The target is a DUF424 domain-containing protein from Candidatus Micrarchaeota, possibly a single domain of the full protein.

Target sequence: MSLYLKVHENKEGRVIAVCDGDLIGKVLTDGNAHMDLDRYRGFYVGKEVEDGEVKKELTTFSSINMVGKHAVGIALEMGLANKQDVMYIKNIPYIQIYKI

The binder is a nanobody, starting from: EVQLQASGGGFVQPGGSLRLSCAASGYTLSNASVGWFRQAPGKEREFVSAIKGSSSGSTYYADSVKGRFTISRDNSKNTVYLQMNSLRAEDTATYYCAPDINAWIALYLGDDDYWGQGTQVTVSS

The two are predicted to dock like this:
Amino acid sequence: MSLYLKVHENKEGRVIAVCDGDLIGKVLTDGNAHMDLDRYRGFYVGKEVEDGEVKKELTTFSSINMVGKHAVGIALEMGLANKQDVMYIKNIPYIQIYKI
Amino acid sequence: EVQLQASGGGFVQPGGSLRLSCAASGYTLSNASVGWFRQAPGKEREFVSAIKGSSSGSTYYADSVKGRFTISRDNSKNTVYLQMNSLRAEDTATYYCAPDINAWIALYLGDDDYWGQGTQVTVSS
């Protein structure tokens, strides 16, 4: 399964966006959340990458925004988040992490 | 779709306090990440505070409001609150609440059509 990665540099700092490739273009909704990966595909779609490149970019960030089982799995593997930090929409995991 | 409504704004003197409310109809906030954002006249929209819907329930604050603002959740009322203390003139803005992840994306992409009505907070002597 492919991953998409985009690095945003703006006044809010360095934001790393990662999304599982099969989720791009979907609109996810349930009673708890709404996530429009079609309208906002440009936030995640930079380049298609492997796990190693994602891990490299995740060493430096102001915040992380990750959607999907594969993407979130990398953050958990690296110890950047705990399972209790993971949120779900229609059983799709996602996380947002702010570095203080 | 999901609609979150911010309320509780008003006029207050410097050093005063206000509590903003973020409520939803047709949407359960107990497991939702909710963020507060604000925009002052002539300035770009900025992040204020967020509360995660994860089991950790972590809270986050912009540096400019740390120690003065407190975000909280009351699941029995399906409401998220932003308690604003020690208000300053620079806190004058329209305040918005929204699902955290979508709001951050709209912020980064400059999607001005994403934001609904907010609640006005004016801090003036």

The site includes a helical stretch bearing R39, Y40 and F43, strand residues such as M35, Q96 and Y98, a loop from N10 to E12, and the helical pair Q84 and D85. Numbering runs sequentially along each chain, without an antibody scheme. All structures and outcomes here are computed predictions, untested by experiment. Each design adds one binder mutation to the baseline, the best design so far.

## Design 1: I105V

In CDR3, I105 rests against the target's Y40, F43 and Y44. What happens when it is shortened to valine?

Prediction: The design is a comparable predicted binder, and the baseline stays. V105 keeps target Y40 and F43 but loses Y44, which suggests that this last contact is dispensable.

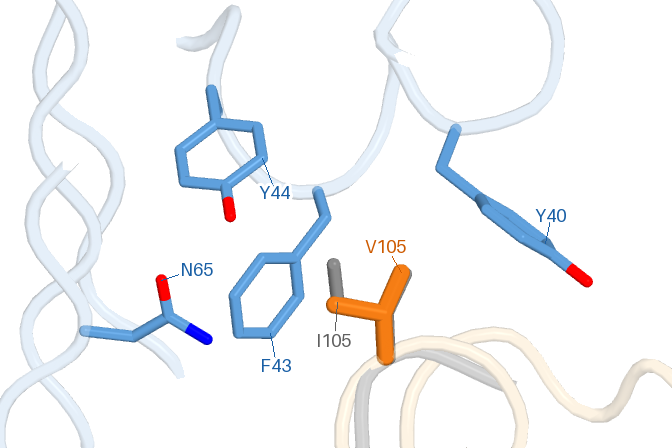
I105V beside target Y40, F43, Y44 and N65, with the old side chain gray, the new one orange and target residues blue. Throughout, dashed lines are the polar contacts of just the one model drawn; the discussion ignores those that don't recur across predictions.

## Design 2: Y108F

Y108 in CDR3 touches the target's N10, V15 and F43. What does removing its hydroxyl do?

Prediction: This gives a better predicted binder, and Y108F joins the baseline. F108 keeps those partners and adds target H8 and E12. The less polar ring may settle more easily here, although contacts also shift elsewhere, including a new hydrogen bond from binder K52 to target Q96.

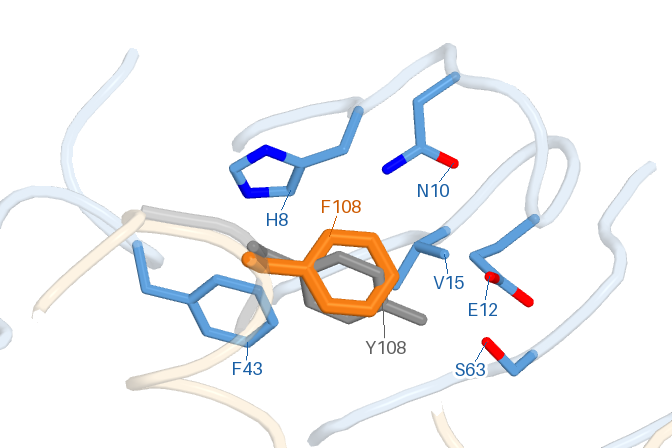
Y108F among target H8, N10, E12, V15 and F43.

## Design 3: D100P

D100 in CDR3 forms a hydrogen bond with the target's Y98. How does proline fare in its place?

Prediction: Predicted binding is about level, so D100 stays. P100 loses the bond and only grazes target Q96. New contacts from binder I101, W104 and F108 may compensate.

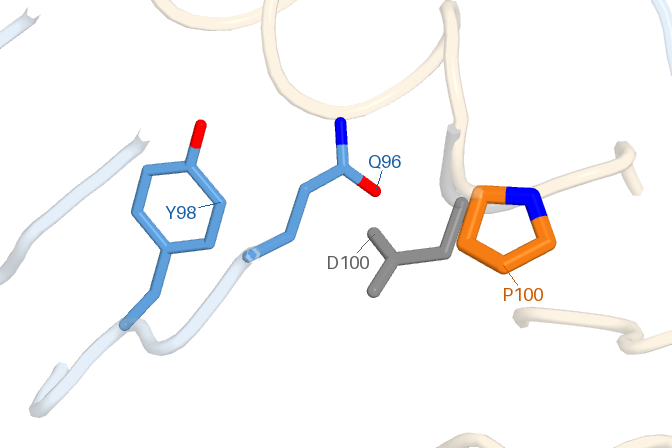
D100P with target Q96 and Y98.

## Design 4: L109W

L109 in CDR3 lies against the target's Y40 and F43. What follows from a change to tryptophan?

Prediction: The result is a far poorer predicted binder, and leucine remains. W109 touches target Y40 and G42 but loses F43. The large, rigid ring probably cannot fit against this helical surface as leucine does.

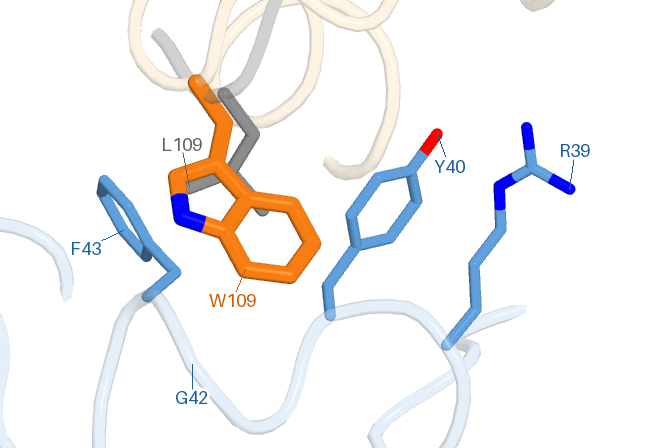
L109W against target R39, Y40, G42 and F43.

## Design 5: S56N

In CDR2, S56 bonds backbone to backbone with the target's Q84 and also hydrogen-bonds to its D85. What does asparagine do here?

Prediction: It makes a poorer predicted binder and is dropped. N56 finds no lasting partner, and neighboring binder S55 loses its bonds to target Q84. This segment may need a small polar residue to sit close.

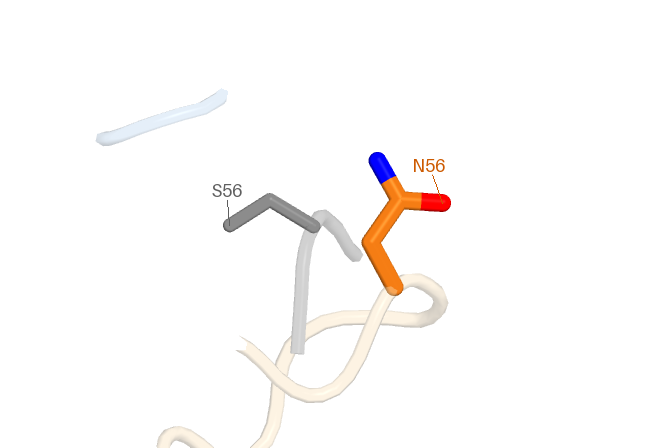
S56N with the old binder overlaid on the new pose, and no target residue near enough to draw.

## Design 6: Y114R

Y114, at the end of CDR3, only brushes the target's R39 and Y40. How does arginine compare?

Prediction: The design is a poorer predicted binder, leaving the baseline unchanged. R114 hydrogen-bonds to target Y40 but brings a positive charge near R39. Repulsion likely outweighs the new bond.

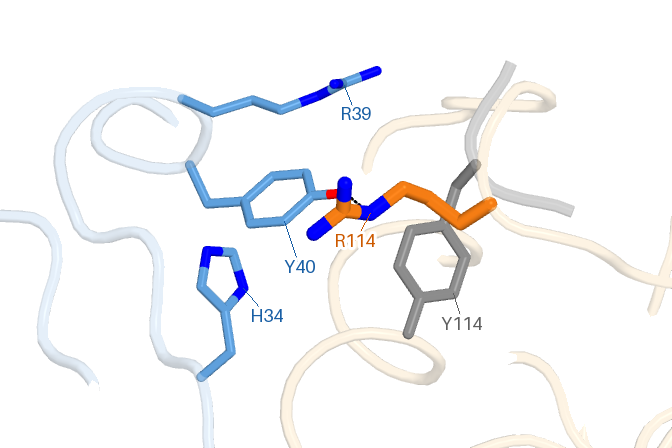
Y114R near target H34, R39 and Y40.

## Design 7: S55D

S55 in CDR2 bonds to the backbone of target Q84 through both its own backbone and its side chain. What if it becomes aspartate?

Prediction: A poorer predicted binder results, and serine stays. D55 keeps the backbone bond and touches Q84, but the side-chain bond disappears. A plausible cause is that aspartate cannot donate a hydrogen bond as a hydroxyl can.

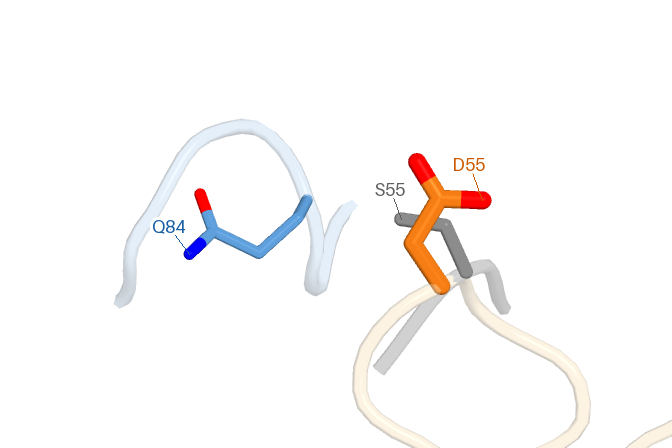
S55D beside target Q84.

## Design 8: F108T

F108 in CDR3 contacts the target's H8, N10, E12, V15 and F43. What is the effect of the smaller threonine?

Prediction: The two designs are similar predicted binders, and F108 is retained. T108 reaches only H8 and F43, while binder W104 and L107 pick up target E12. These neighbors may make up for the missing ring.

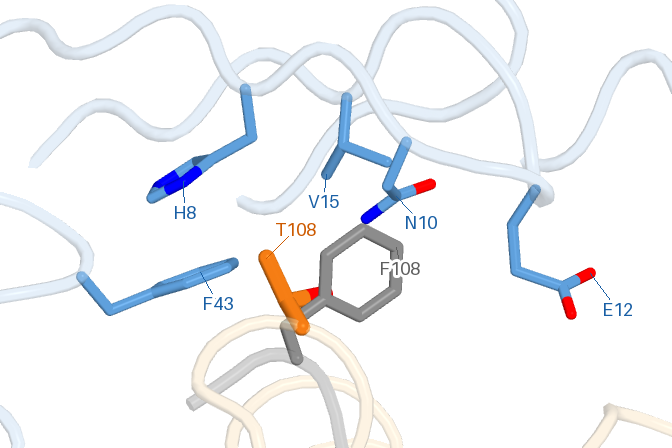
F108T among target H8, N10, E12, V15 and F43.

## Design 9: F108R

The same ring has both acidic E12 and nonpolar V15 among its target partners. How does arginine fare there?

Prediction: This is a poorer predicted binder, so phenylalanine stays. R108 forms a salt bridge with target E12 and a hydrogen bond with N10, and keeps F43, but loses H8 and V15. Since threonine is tolerated with fewer contacts, the cost may lie in partly burying a long, charged side chain.

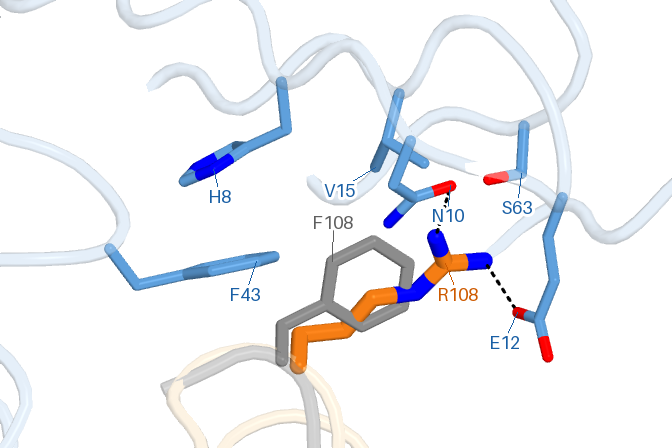
F108R with target H8, N10, E12, V15 and F43.

## Design 10: S54T

S54 in CDR2 sits against the target's D85 and M87. What does threonine's extra methyl group do?

Prediction: The mutation yields a poorer predicted binder and is set aside. T54 keeps both partners, but binder S55 loses its bonds to target Q84, and binder K52 loses a bond to target Q96. The branch may nudge the loop out of position.

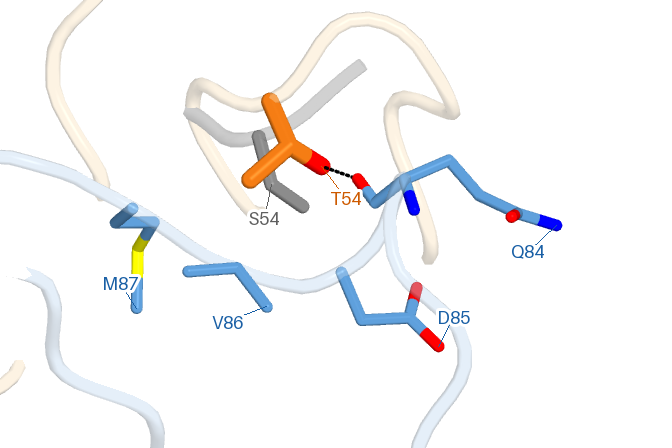
S54T beside target Q84, D85, V86 and M87.

## Design 11: K52Y

K52 in CDR2 touches the target's M87 and hydrogen-bonds to its Q96 and Y98. What happens with tyrosine?

Prediction: The design is a poorer predicted binder, and lysine remains. Y52 contacts target D85, Q96 and Y98 and bonds to the backbone of Q96 and I97. However, binder S55 loses its bonds to target Q84, so fitting the ring probably disturbs the rest of CDR2.

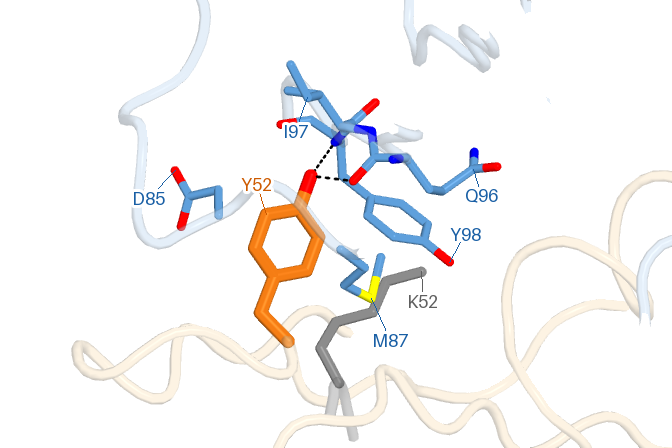
K52Y with target D85, M87, Q96, I97 and Y98.

## Design 12: D111V

D111 in CDR3 makes a salt bridge with the target's R39 and a hydrogen bond with its Y40. How does valine compare?

Prediction: Valine gives a poorer predicted binder and is not kept. V111 hardly reaches either residue. Binder D113 takes up a salt bridge with R39, but apparently cannot replace an aspartate that engages both partners.

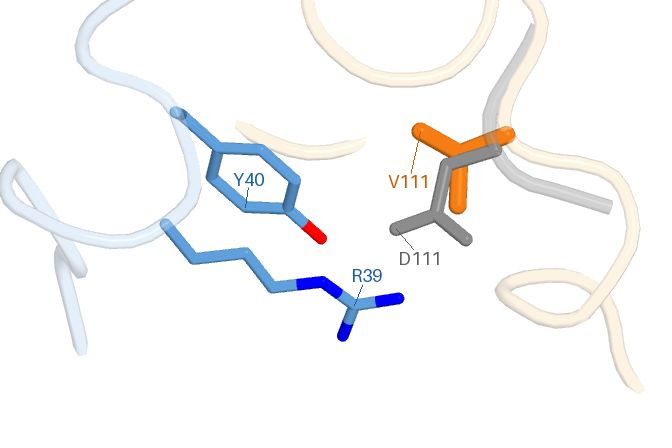
D111V near target R39 and Y40.

## Design 13: D113E

In the baseline, D113 of CDR3 has only a glancing contact with target R39. What does a longer acidic side chain do?

Prediction: The outcome is a poorer predicted binder, so D113 stays. E113 still only skims R39. Several CDR2 contacts vanish and binder E46 approaches the like-charged target E12, but the local contacts do not explain why.

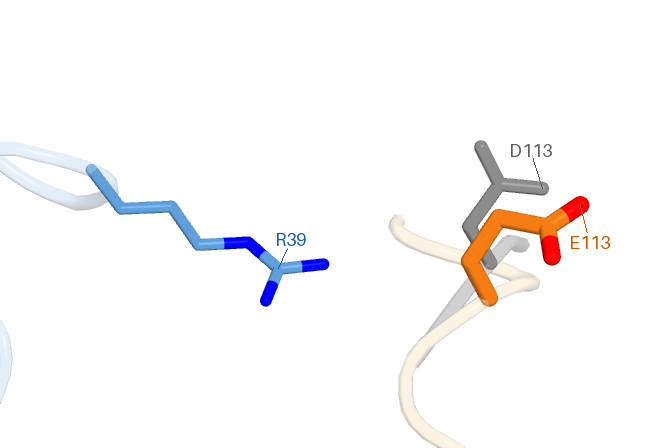
D113E near target R39.

## Design 14: Y114I

Binder Y114 lies at the fringe of the target's R39 and Y40. What if isoleucine takes this CDR3 position?

Prediction: The design is a better predicted binder, and the baseline now carries Y108F and Y114I. I114 scarcely meets target Y40, but binder D113 gains a salt bridge with target R39. The benefit may be indirect, with a smaller, uncharged neighbor letting that pair form.

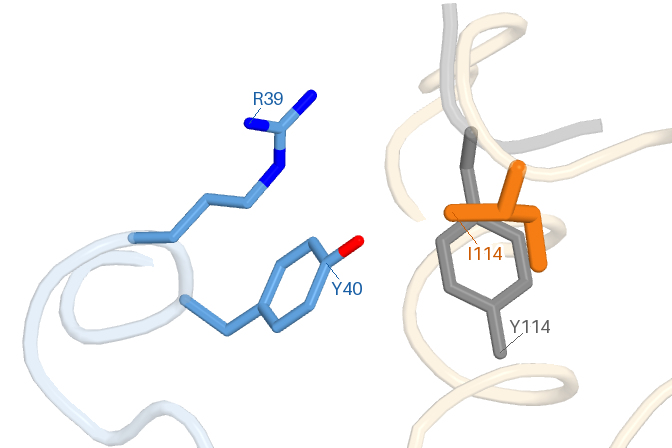
Y114I beside target R39 and Y40.

## Design 15: I101V

I101 in CDR3 touches the target's H34 and M35, and its backbone bonds to target Q96. What comes of trimming it to valine?

Prediction: A far poorer predicted binder emerges, and isoleucine stays. V101 contacts target M35, Y94 and Q96, but loses H34 and the backbone bond. Isoleucine's full length may be needed to seat this part of CDR3.

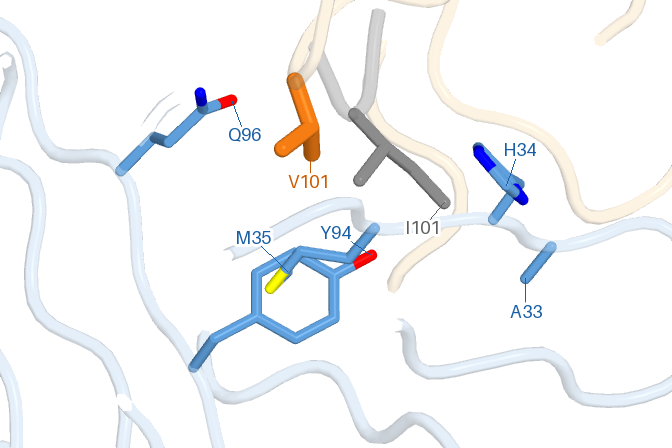
I101V among target A33, H34, M35, Y94 and Q96.

## Design 16: S56V

S56 in CDR2 hydrogen-bonds to the target's D85 and to the backbone of its Q84. How does valine do?

Prediction: It makes a poorer predicted binder and is discarded. V56 has no persistent target contact, although binder S54 gains a bond to D85. With asparagine also losing contact, serine's combination of small size and a hydroxyl seems to matter.

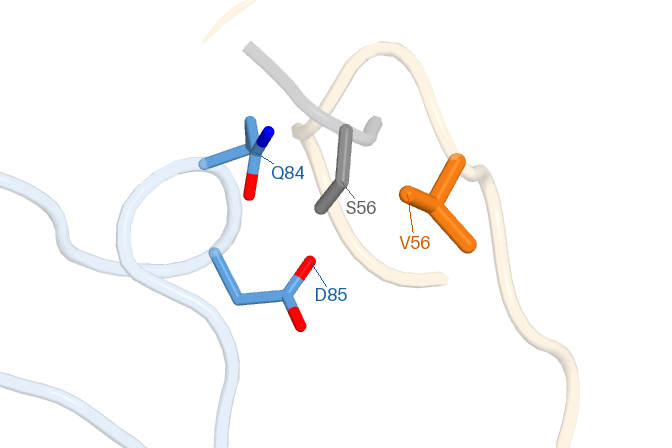
S56V with target Q84 and D85.

## Design 17: N102F

In the baseline, N102 of CDR3 leans on the target's Y40. What does phenylalanine do in its place?

Prediction: This is a better predicted binder, and N102F is carried forward. F102 touches target M35 as well as Y40, while binder I101 gains contact and a backbone hydrogen bond with target N65. A hydrophobic ring likely suits the methionine and tyrosine better than an amide does.

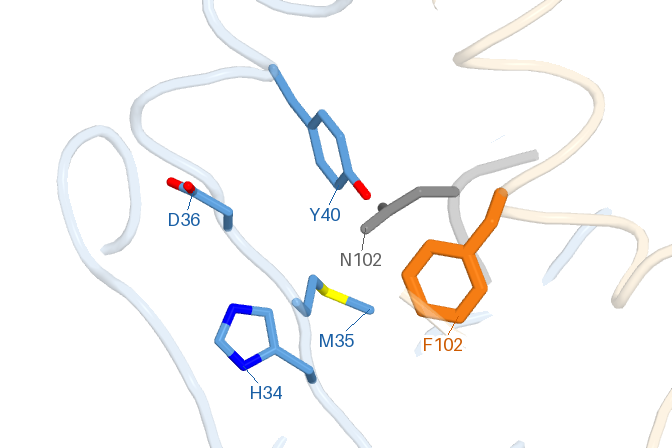
N102F beside target H34, M35, D36 and Y40.

## Design 18: D100T

D100 in CDR3 now contacts the target's Q96 and Y98, with a hydrogen bond to Y98. What follows from threonine?

Prediction: The design is a far poorer predicted binder, and aspartate stays. T100 bonds to Q96 instead, and the backbone of binder I101 switches from target N65 to Q96. In the framework, F47 loses its bond to target E12 and A50 leaves target Y98. Proline is tolerated on an earlier baseline without the Y98 bond, so this wider rearrangement is the likelier cause.

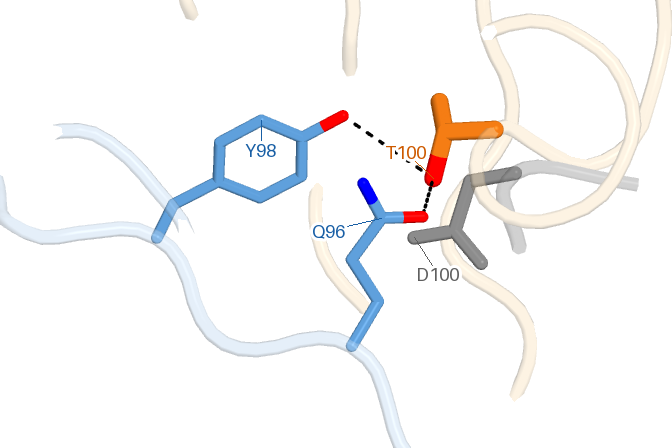
D100T with target Q96 and Y98.

## What this target wants

The best design combines Y108F, Y114I and N102F, and is a far better predicted binder than the start, with a confidently modelled interface.

Final sequence: EVQLQASGGGFVQPGGSLRLSCAASGYTLSNASVGWFRQAPGKEREFVSAIKGSSSGSTYYADSVKGRFTISRDNSKNTVYLQMNSLRAEDTATYYCAPDIFAWIALFLGDDDIWGQGTQVTVSS

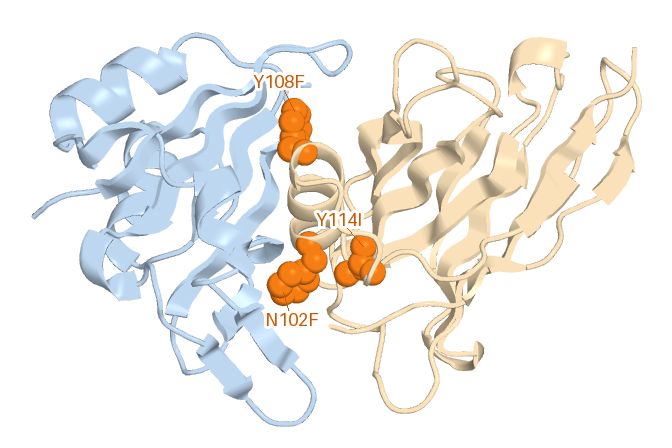
The final complex, with the target pale blue, the binder pale orange and the side chains that differ from the start as orange spheres.

The predictions favor a hydrophobic CDR3 core. Binder I101 lies against target N65, Y94 and I95, F102 against M35 and Y40, and I105 and L109 against Y40 and F43. Size matters unevenly: valine is tolerated at 105, whereas valine at 101 and tryptophan at 109 are strongly disfavored. Position 108 does best with phenylalanine or threonine, and less well with tyrosine or arginine.

Around this core, binder D100 and W104 hydrogen-bond to target Y98, and threonine at 100 is best avoided. Target R39 is best met by aspartates at binder 111 and 113, with isoleucine rather than a positive charge at 114. In CDR2, the predictions favor keeping K52 and the small serines at 54 to 56 near target Q84 and D85. Every larger replacement tried in that loop gives a poorer predicted binder, even when it makes new contacts of its own.